Designing a minibinder against a DNA adenine methylase

At the very end of our target's chain sits a leucine, closing a hydrophobic strand that offers its edge to a partner. The target was DNA adenine methylase from Desulfofundulus thermocisternus, possibly just one domain of it, and the binder had 66 residues. Structures and outcomes here were all computed: a prediction, rather than an assay, decided each comparison.

The target sequence: MYKTYHAQAKEESPRPPVKWAGGKSQLIPRFEQLFPKREYTLYVEPFVGGGAVFFHLLPPRAVLIDSNDELINFYLVVRDNLEALLQDLRRHENTAEYYYRIRALEPGQLTPVERASRFLYLNKTGYNGLWRVNSRGQHNVPFGRYKNPKIVDEPNFRLVSGALKRAEIICDDFSRVLDCADRGAFVYL

The starting binder: MDKKNLKKALKRVIDEAKALRNEDGGEYGVLVEIEKEEDKITFTFFKNGEEVKKETYTDEDLKKIQ

In silico complex, binder last:
Amino acid sequence: MYKTYHAQAKEESPRPPVKWAGGKSQLIPRFEQLFPKREYTLYVEPFVGGGAVFFHLLPPRAVLIDSNDELINFYLVVRDNLEALLQDLRRHENTAEYYYRIRALEPGQLTPVERASRFLYLNKTGYNGLWRVNSRGQHNVPFGRYKNPKIVDEPNFRLVSGALKRAEIICDDFSRVLDCADRGAFVYL
Amino acid sequence: MDKKNLKKALKRVIDEAKALRNEDGGEYGVLVEIEKEEDKITFTFFKNGEEVKKETYTDEDLKKIQ
Repeated sequence: MYKTYHAQAKEESPRPPVKWAGGKSQLIPRFEQLFPKREYTLYVEPFVGGGAVFFHLLPPRAVLIDSNDELINFYLVVRDNLEALLQDLRRHENTAEYYYRIRALEPGQLTPVERASRFLYLNKTGYNGLWRVNSRGQHNVPFGRYKNPKIVDEPNFRLVSGALKRAEIICDDFSRVLDCADRGAFVYL
Repeated sequence: MDKKNLKKALKRVIDEAKALRNEDGGEYGVLVEIEKEEDKITFTFFKNGEEVKKETYTDEDLKKIQ
């Protein structure tokens, strides 16, 4: 019988890689008392967002779902193509002119790596880390004017990439959970 | 466990969680535990990290859901 299934990784636990609305990190200390004490075979998060709970739990198998295709592409690229992403991230500039030029790019004209790089850049330099689009799907968050934004935490992203290796990452409506949940599942709705 | 009844229960709980989030913007949600060995499912409803209610359903209970 397991006694330490939820034992902490030492000092190298991944942290959520992006700012996301409704950030749950400060709720974790109160919230984890509600988590299962028993072993579960699958973790499912149909509104993964910033992933605070997933990165706290580090389950051996997971299904992470979100309807935001840019967020999901970002997670897929971090999982599967991190080094290319890290290389592309080096080109970004912290100026309003550059920000609005990057924001204006059409994601459909970009490679998955370029989309992920743009997504992270806008997340870290845009106002309050908002992800907001107009009715045509165009990002419309203003430049955040941060003095020295940290766009990428490379050591953390390596931990995040490792954690994501055990996850199926799906761009879909939250109702996809109805197809994933079964015996032994723990679902965070 | 009958998957049809499981899906009905999950759908109801998802709809309830969505409705609560839309009303006041609090951090509402539900933790769902589907037992591996027993025919039992537990829904733990929470607001801002604190439990507000817990519901446990057997297969018999699930048959009564819509």

The binder's first strand paired with that target strand, Gly184 to Leu189, while its helix lay against target Phe174 and Leu178. Each variant was built on, and compared with, the best design so far, which I will call the reference.

We began with p.Gly29His+p.Glu35Asp, predicted to render the binder far less potent. In the first strand, the new histidine lay against target Lys24, Leu27 and Phe31, where glycine had only grazed Leu189. In the loop after that strand, the shorter aspartate lost glutamate's salt bridge to target Arg38, and binder Lys7 lost its bridge to target Asp179. Those losses may have contributed, but neither change was isolated.

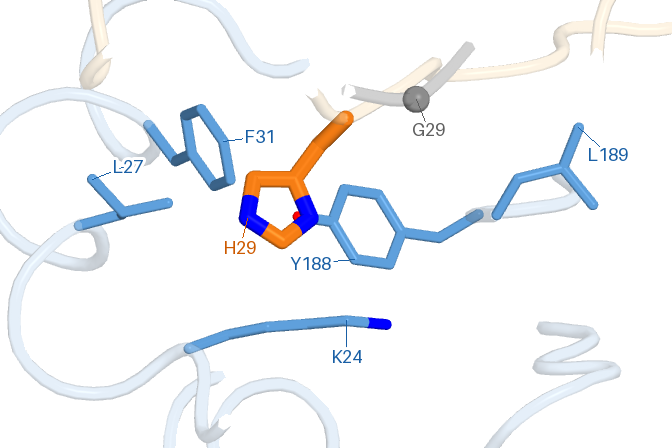
The p.Gly29His change near target Lys24, Leu27 and Phe31, with the old side chain gray, the new one orange and target residues blue. Here and below, any dashes link polar atoms that lie close in one sampled model; the text counts only contacts that most of the models share.

The p.Gly29His+p.Glu33Tyr+p.Thr56Ile variant was predicted to be no different from the reference in binding. His29 hydrogen-bonded to target Tyr188 and the Leu189 backbone. Tyr33, on the same strand, kept glutamate's contact with target Pro36 and added Phe186 and the Glu39 backbone. Position 56, in the third strand, stayed clear of the target. Losses elsewhere, including binder Val32 against target Leu189, perhaps offset the gains.

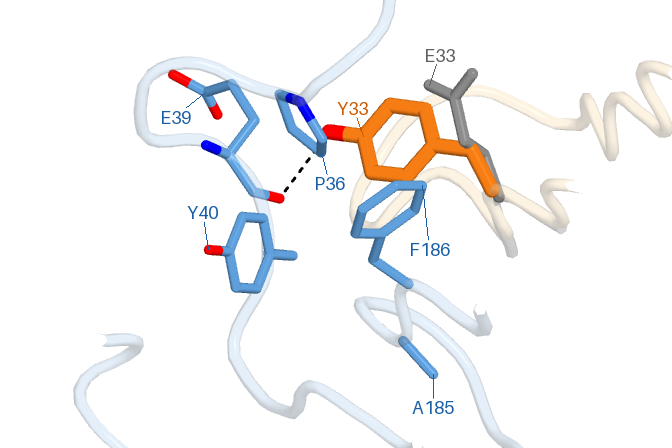
The p.Glu33Tyr change beside target Pro36, Glu39 and Phe186.

Next came p.Ala17Leu+p.Glu33Tyr+p.Glu35Asp, which improved predicted binding. In the helix, leucine reached target Leu189, which alanine had not. Tyr33 rested on target Pro36 and Arg38, and Asp35 this time held the Arg38 salt bridge. Covering more nonpolar surface plausibly helped, though no single change can claim the credit. All three were carried forward as the reference.

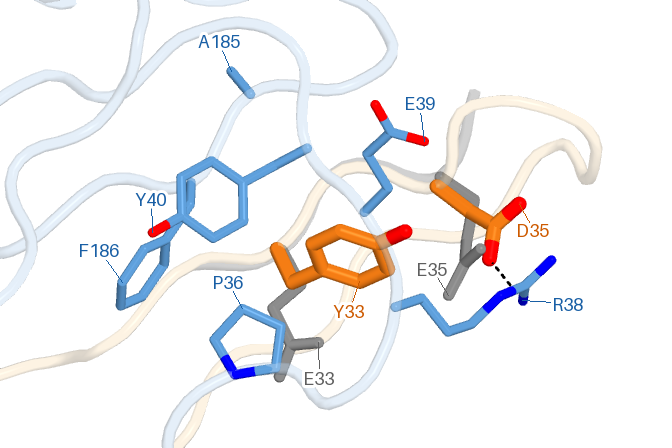
The p.Glu33Tyr and p.Glu35Asp changes near target Pro36 and Arg38.

The p.Gly29His+p.Glu51Leu variant was expected to bind about as tightly as the reference. His29 again bonded to target Tyr188 and Leu189, while binder Phe46 lost Tyr188, suggesting a trade of contacts. In the third strand, Leu51 touched target Leu34 just as glutamate had.

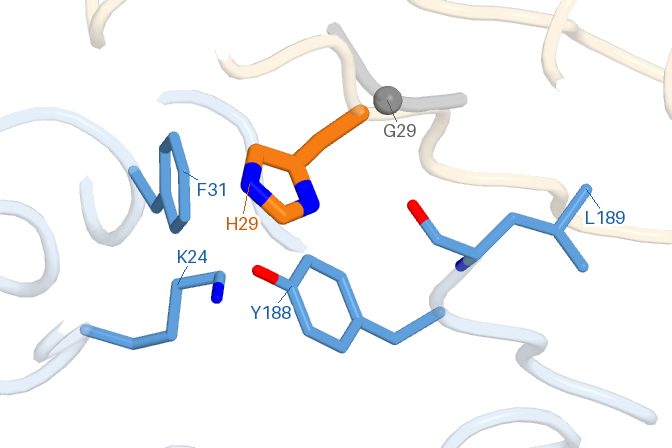
The p.Gly29His change among target Lys24, Phe31, Tyr188 and Leu189.

With p.Lys3His+p.Glu51Trp, the prediction was a worse binder. Lys3, at the start of the helix, had formed a salt bridge with target Asp182; histidine, shorter and mostly uncharged, hardly reached it. Trp51 found only the same target Leu34. The missing charge pair is a reasonable suspect, as is the added bulk.

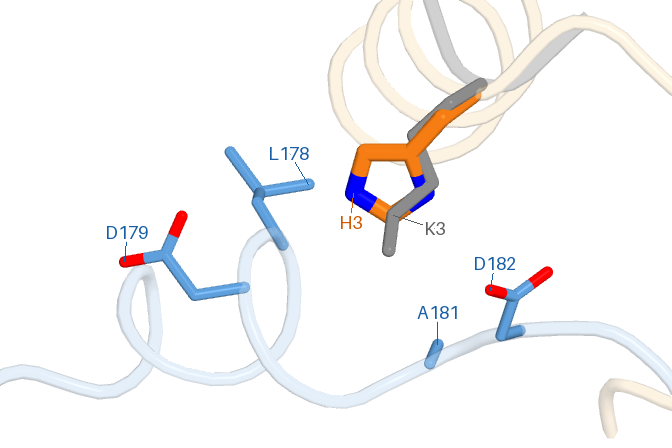
The p.Lys3His change near target Leu178, Ala181 and Asp182.

In the models, p.Ile34Arg+p.Phe46Tyr+p.Asn48Trp rendered the binder less potent. Ile34, ending the first strand, had nestled against target Ala181, Asp182 and Arg183. Arginine kept the strand pairing but put a positive charge beside Arg183, and binder Asp39 lost its bridge to that residue. Repulsion may have outweighed the gains of second-strand Tyr46, which added target Phe31, Leu34 and the Leu189 backbone. Trp48 preserved its loop's backbone bond to target Arg30.

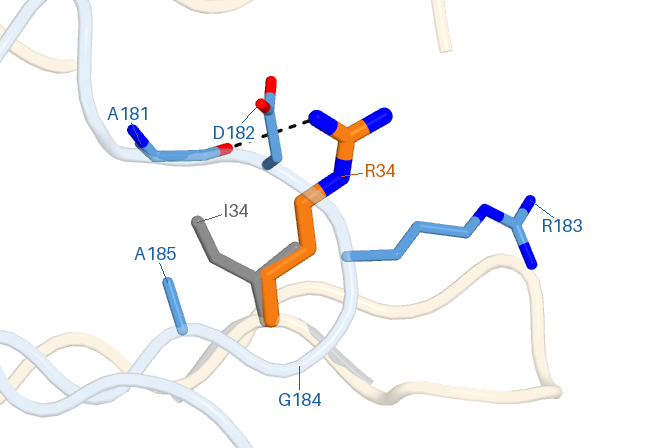
The p.Ile34Arg change beside target Ala181, Asp182 and Arg183.

The p.Glu38Tyr+p.Phe46Val variant was no different from the reference in computed binding. The binder's loop glutamate had merely brushed target Arg183, whereas tyrosine leaned on target Arg38. Val46 touched target Phe31 instead of Tyr188, so a ring there seemed dispensable, at least in this combination.

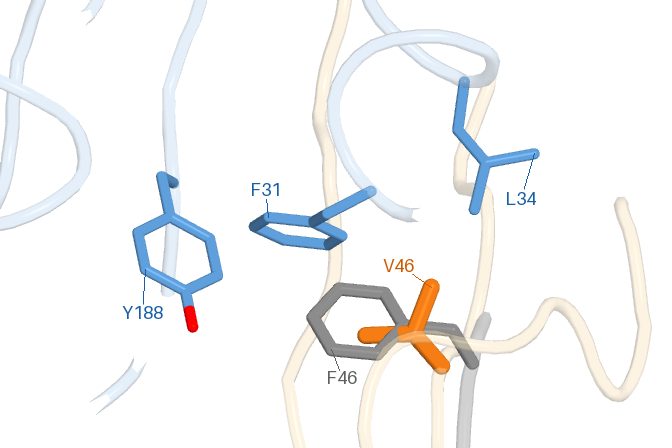
The p.Phe46Val change near target Phe31, Leu34 and Tyr188.

Then p.Val32Trp+p.Lys36Ser greatly impaired predicted binding. Val32, midway along the paired strand, had fitted against target Val187 and Leu189. Tryptophan kept the backbone pairing and Val187, but exchanged Leu189 for Val177. Binder Leu17 also lost Leu189, and both helix salt bridges disappeared, as though the large ring had displaced the helix. Ser36 gave up the loop lysine's hold on target Thr41 and the Arg183 backbone, which may also have mattered.

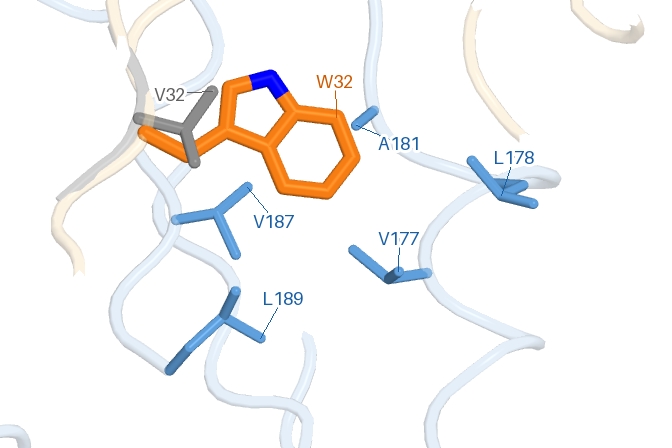
The p.Val32Trp change among target Val177, Val187 and Leu189.

The p.Leu31Asp+p.Thr44Val+p.Gly49Ala variant was predicted to bind far less tightly. It could not be placed reliably on the target, so only the old contacts can guide us. Leu31, in the first strand, had sat among target Leu34, Phe35, Phe186 and Tyr188, while second-strand Thr44 and loop Gly49 scarcely met the target. Burying a charge in that oily patch would be costly, making aspartate the likeliest cause.

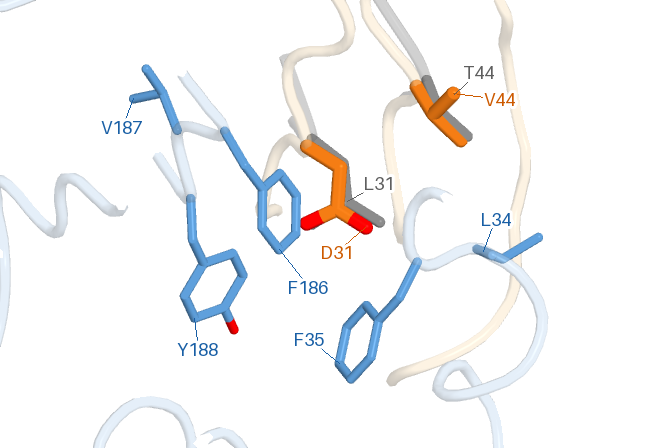
The p.Leu31Asp and p.Thr44Val changes, laid onto the earlier design's pose, near target Leu34, Phe35, Phe186 and Tyr188.

For p.Lys3Arg+p.Leu31Val+p.Gly49Tyr, predicted binding was about unchanged. Arg3 retained the bridge to target Asp182 and added backbone bonds to Leu178 and Ala181. Val31 kept the hydrophobic patch except Tyr188, and Tyr49 reached target Lys24, Leu27 and Phe31. Preserving charge at position 3 and nonpolar character at 31 may explain the tolerance.

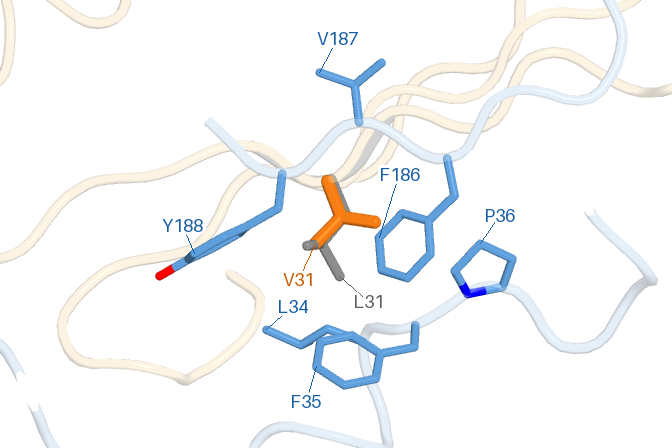
The p.Leu31Val change against target Leu34, Phe35 and Phe186.

The models suggested that p.Val32Ser+p.Glu51Leu would make the binder less potent. Serine maintained the backbone pairing but lost valine's side-chain contact with target Val187 and Leu189. Leu51 still touched target Leu34 and had been tolerated earlier, which points toward the small, polar serine leaving hydrophobic surface uncovered.

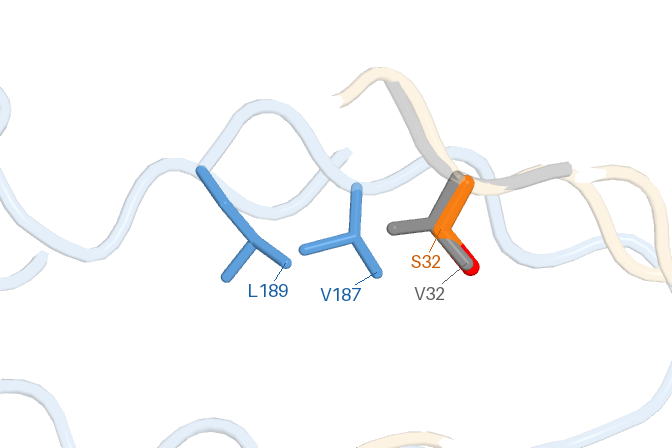
The p.Val32Ser change opposite target Val187 and Leu189.

The p.Ile14Phe+p.Glu51Tyr variant was a weaker predicted binder than the reference. Ile14, in the helix, had spanned target Phe174 and Leu189; phenylalanine kept only Phe174. Binder Leu17 lost Leu189 and binder Lys18 lost Phe174, so the ring may have disturbed the helix's fit. Tyr51, like its predecessor, touched only target Leu34.

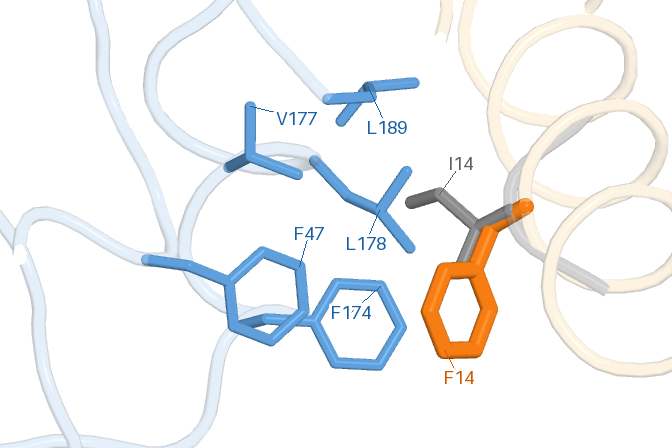
The p.Ile14Phe change near target Phe174 and Leu189.

Now consider p.Lys18Met+p.Phe45Trp, which improved computed binding. In the helix, methionine lay on target Phe174 as lysine had, and an uncharged chain may suit that ring better. Position 45, in the second strand, had no lasting target contact before or after. The contacts alone did not explain the gain. Both changes entered the reference.

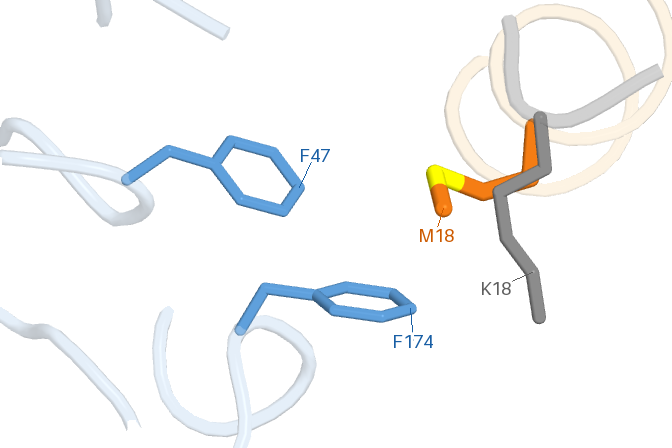
The p.Lys18Met change near target Phe47 and Phe174.

The p.Glu38Asp+p.Thr44Ile variant was expected to bind about as tightly as this reference. Asp38 remained at the fringe, just brushing target Arg38. Ile44 gained target Leu34, which threonine had not held, while binder Glu50 lost its salt bridge to target Arg30.

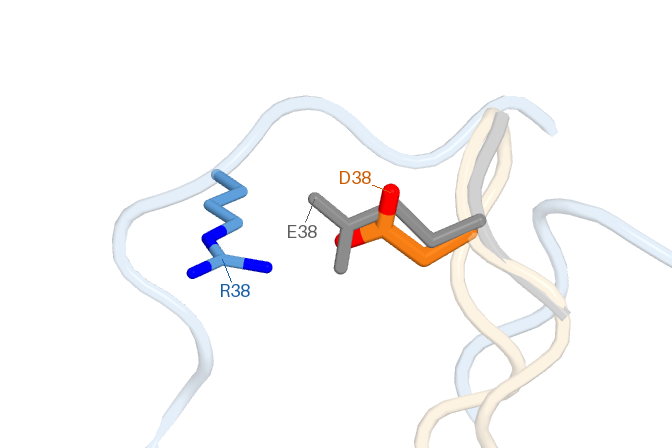
The p.Glu38Asp change near target Arg38.

With p.Gly29His+p.Thr44Ile+p.Tyr57Lys, the forecast was little change in binding. His29 bonded to target Tyr188 and Leu189, but binder Phe46 again lost Tyr188, and binder Leu31 lost target Phe35. Ile44 only skimmed target Leu34, and third-strand position 57 stayed off the interface.

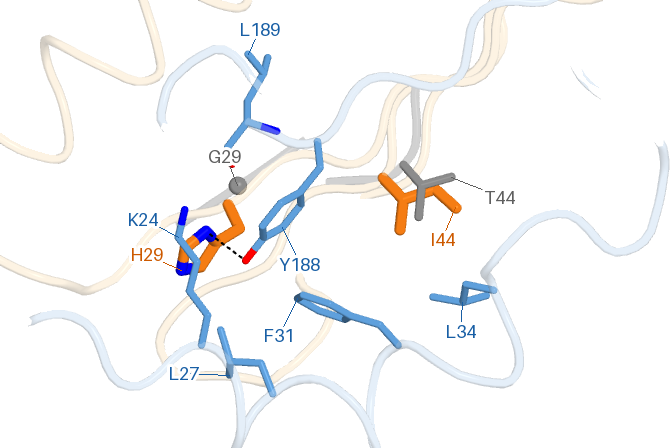
The p.Gly29His and p.Thr44Ile changes near target Leu34, Tyr188 and Leu189.

And p.Gly29His+p.Glu38Asp left the binder about equally potent in the prediction. His29 made its familiar bonds and Asp38 formed a salt bridge with target Arg38, yet binder Leu31 lost target Leu34 and Phe35. Added contacts at the edge may again have been paid for elsewhere.

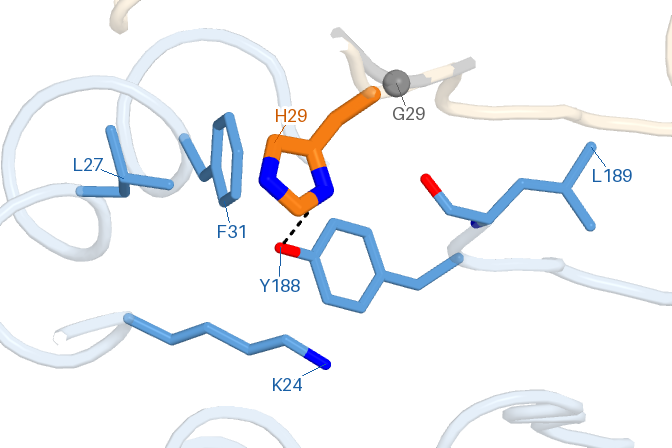
The p.Gly29His change among target Lys24, Leu27, Phe31, Tyr188 and Leu189.

The best design overall was therefore p.Ala17Leu+p.Lys18Met+p.Glu33Tyr+p.Glu35Asp+p.Phe45Trp. It was predicted to bind better than the start, with a confidently modelled interface.

Its sequence: MDKKNLKKALKRVIDELMALRNEDGGEYGVLVYIDKEEDKITFTWFKNGEEVKKETYTDEDLKKIQ

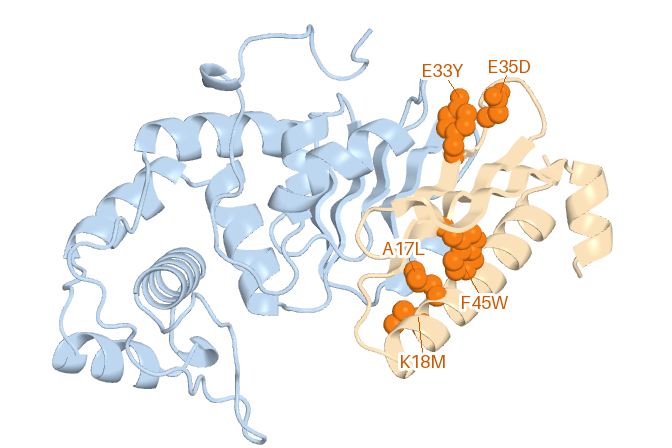
The final complex, with the target pale blue, the binder pale orange and side chains that differ from the start as orange spheres.

So what does this target want? The predictions favored a binder strand paired with its terminal strand through positions 30, 32 and 34, with aliphatic side chains at 31, 32 and 34. They favored a hydrophobic helix face, with Ile14, Leu17 and Met18 covering target Phe174 and Leu189, and Tyr33 against target Pro36. Around that core, the best design placed positive charges at 3 and 7 opposite target Asp182 and Asp179, and acids at 35, 39 and 50 opposite target Arg38, Arg183 and Arg30.

Remembering that changes always came in groups, the predictions argued against a charge at binder position 31, a bulky or polar residue at 32, a ring at 14, a positive side chain at 34 and loss of the charge at 3. Large rings at 51 appeared only in weaker predicted binders, and extra contacts from 29, 38, 44 or 49 brought no evident gain.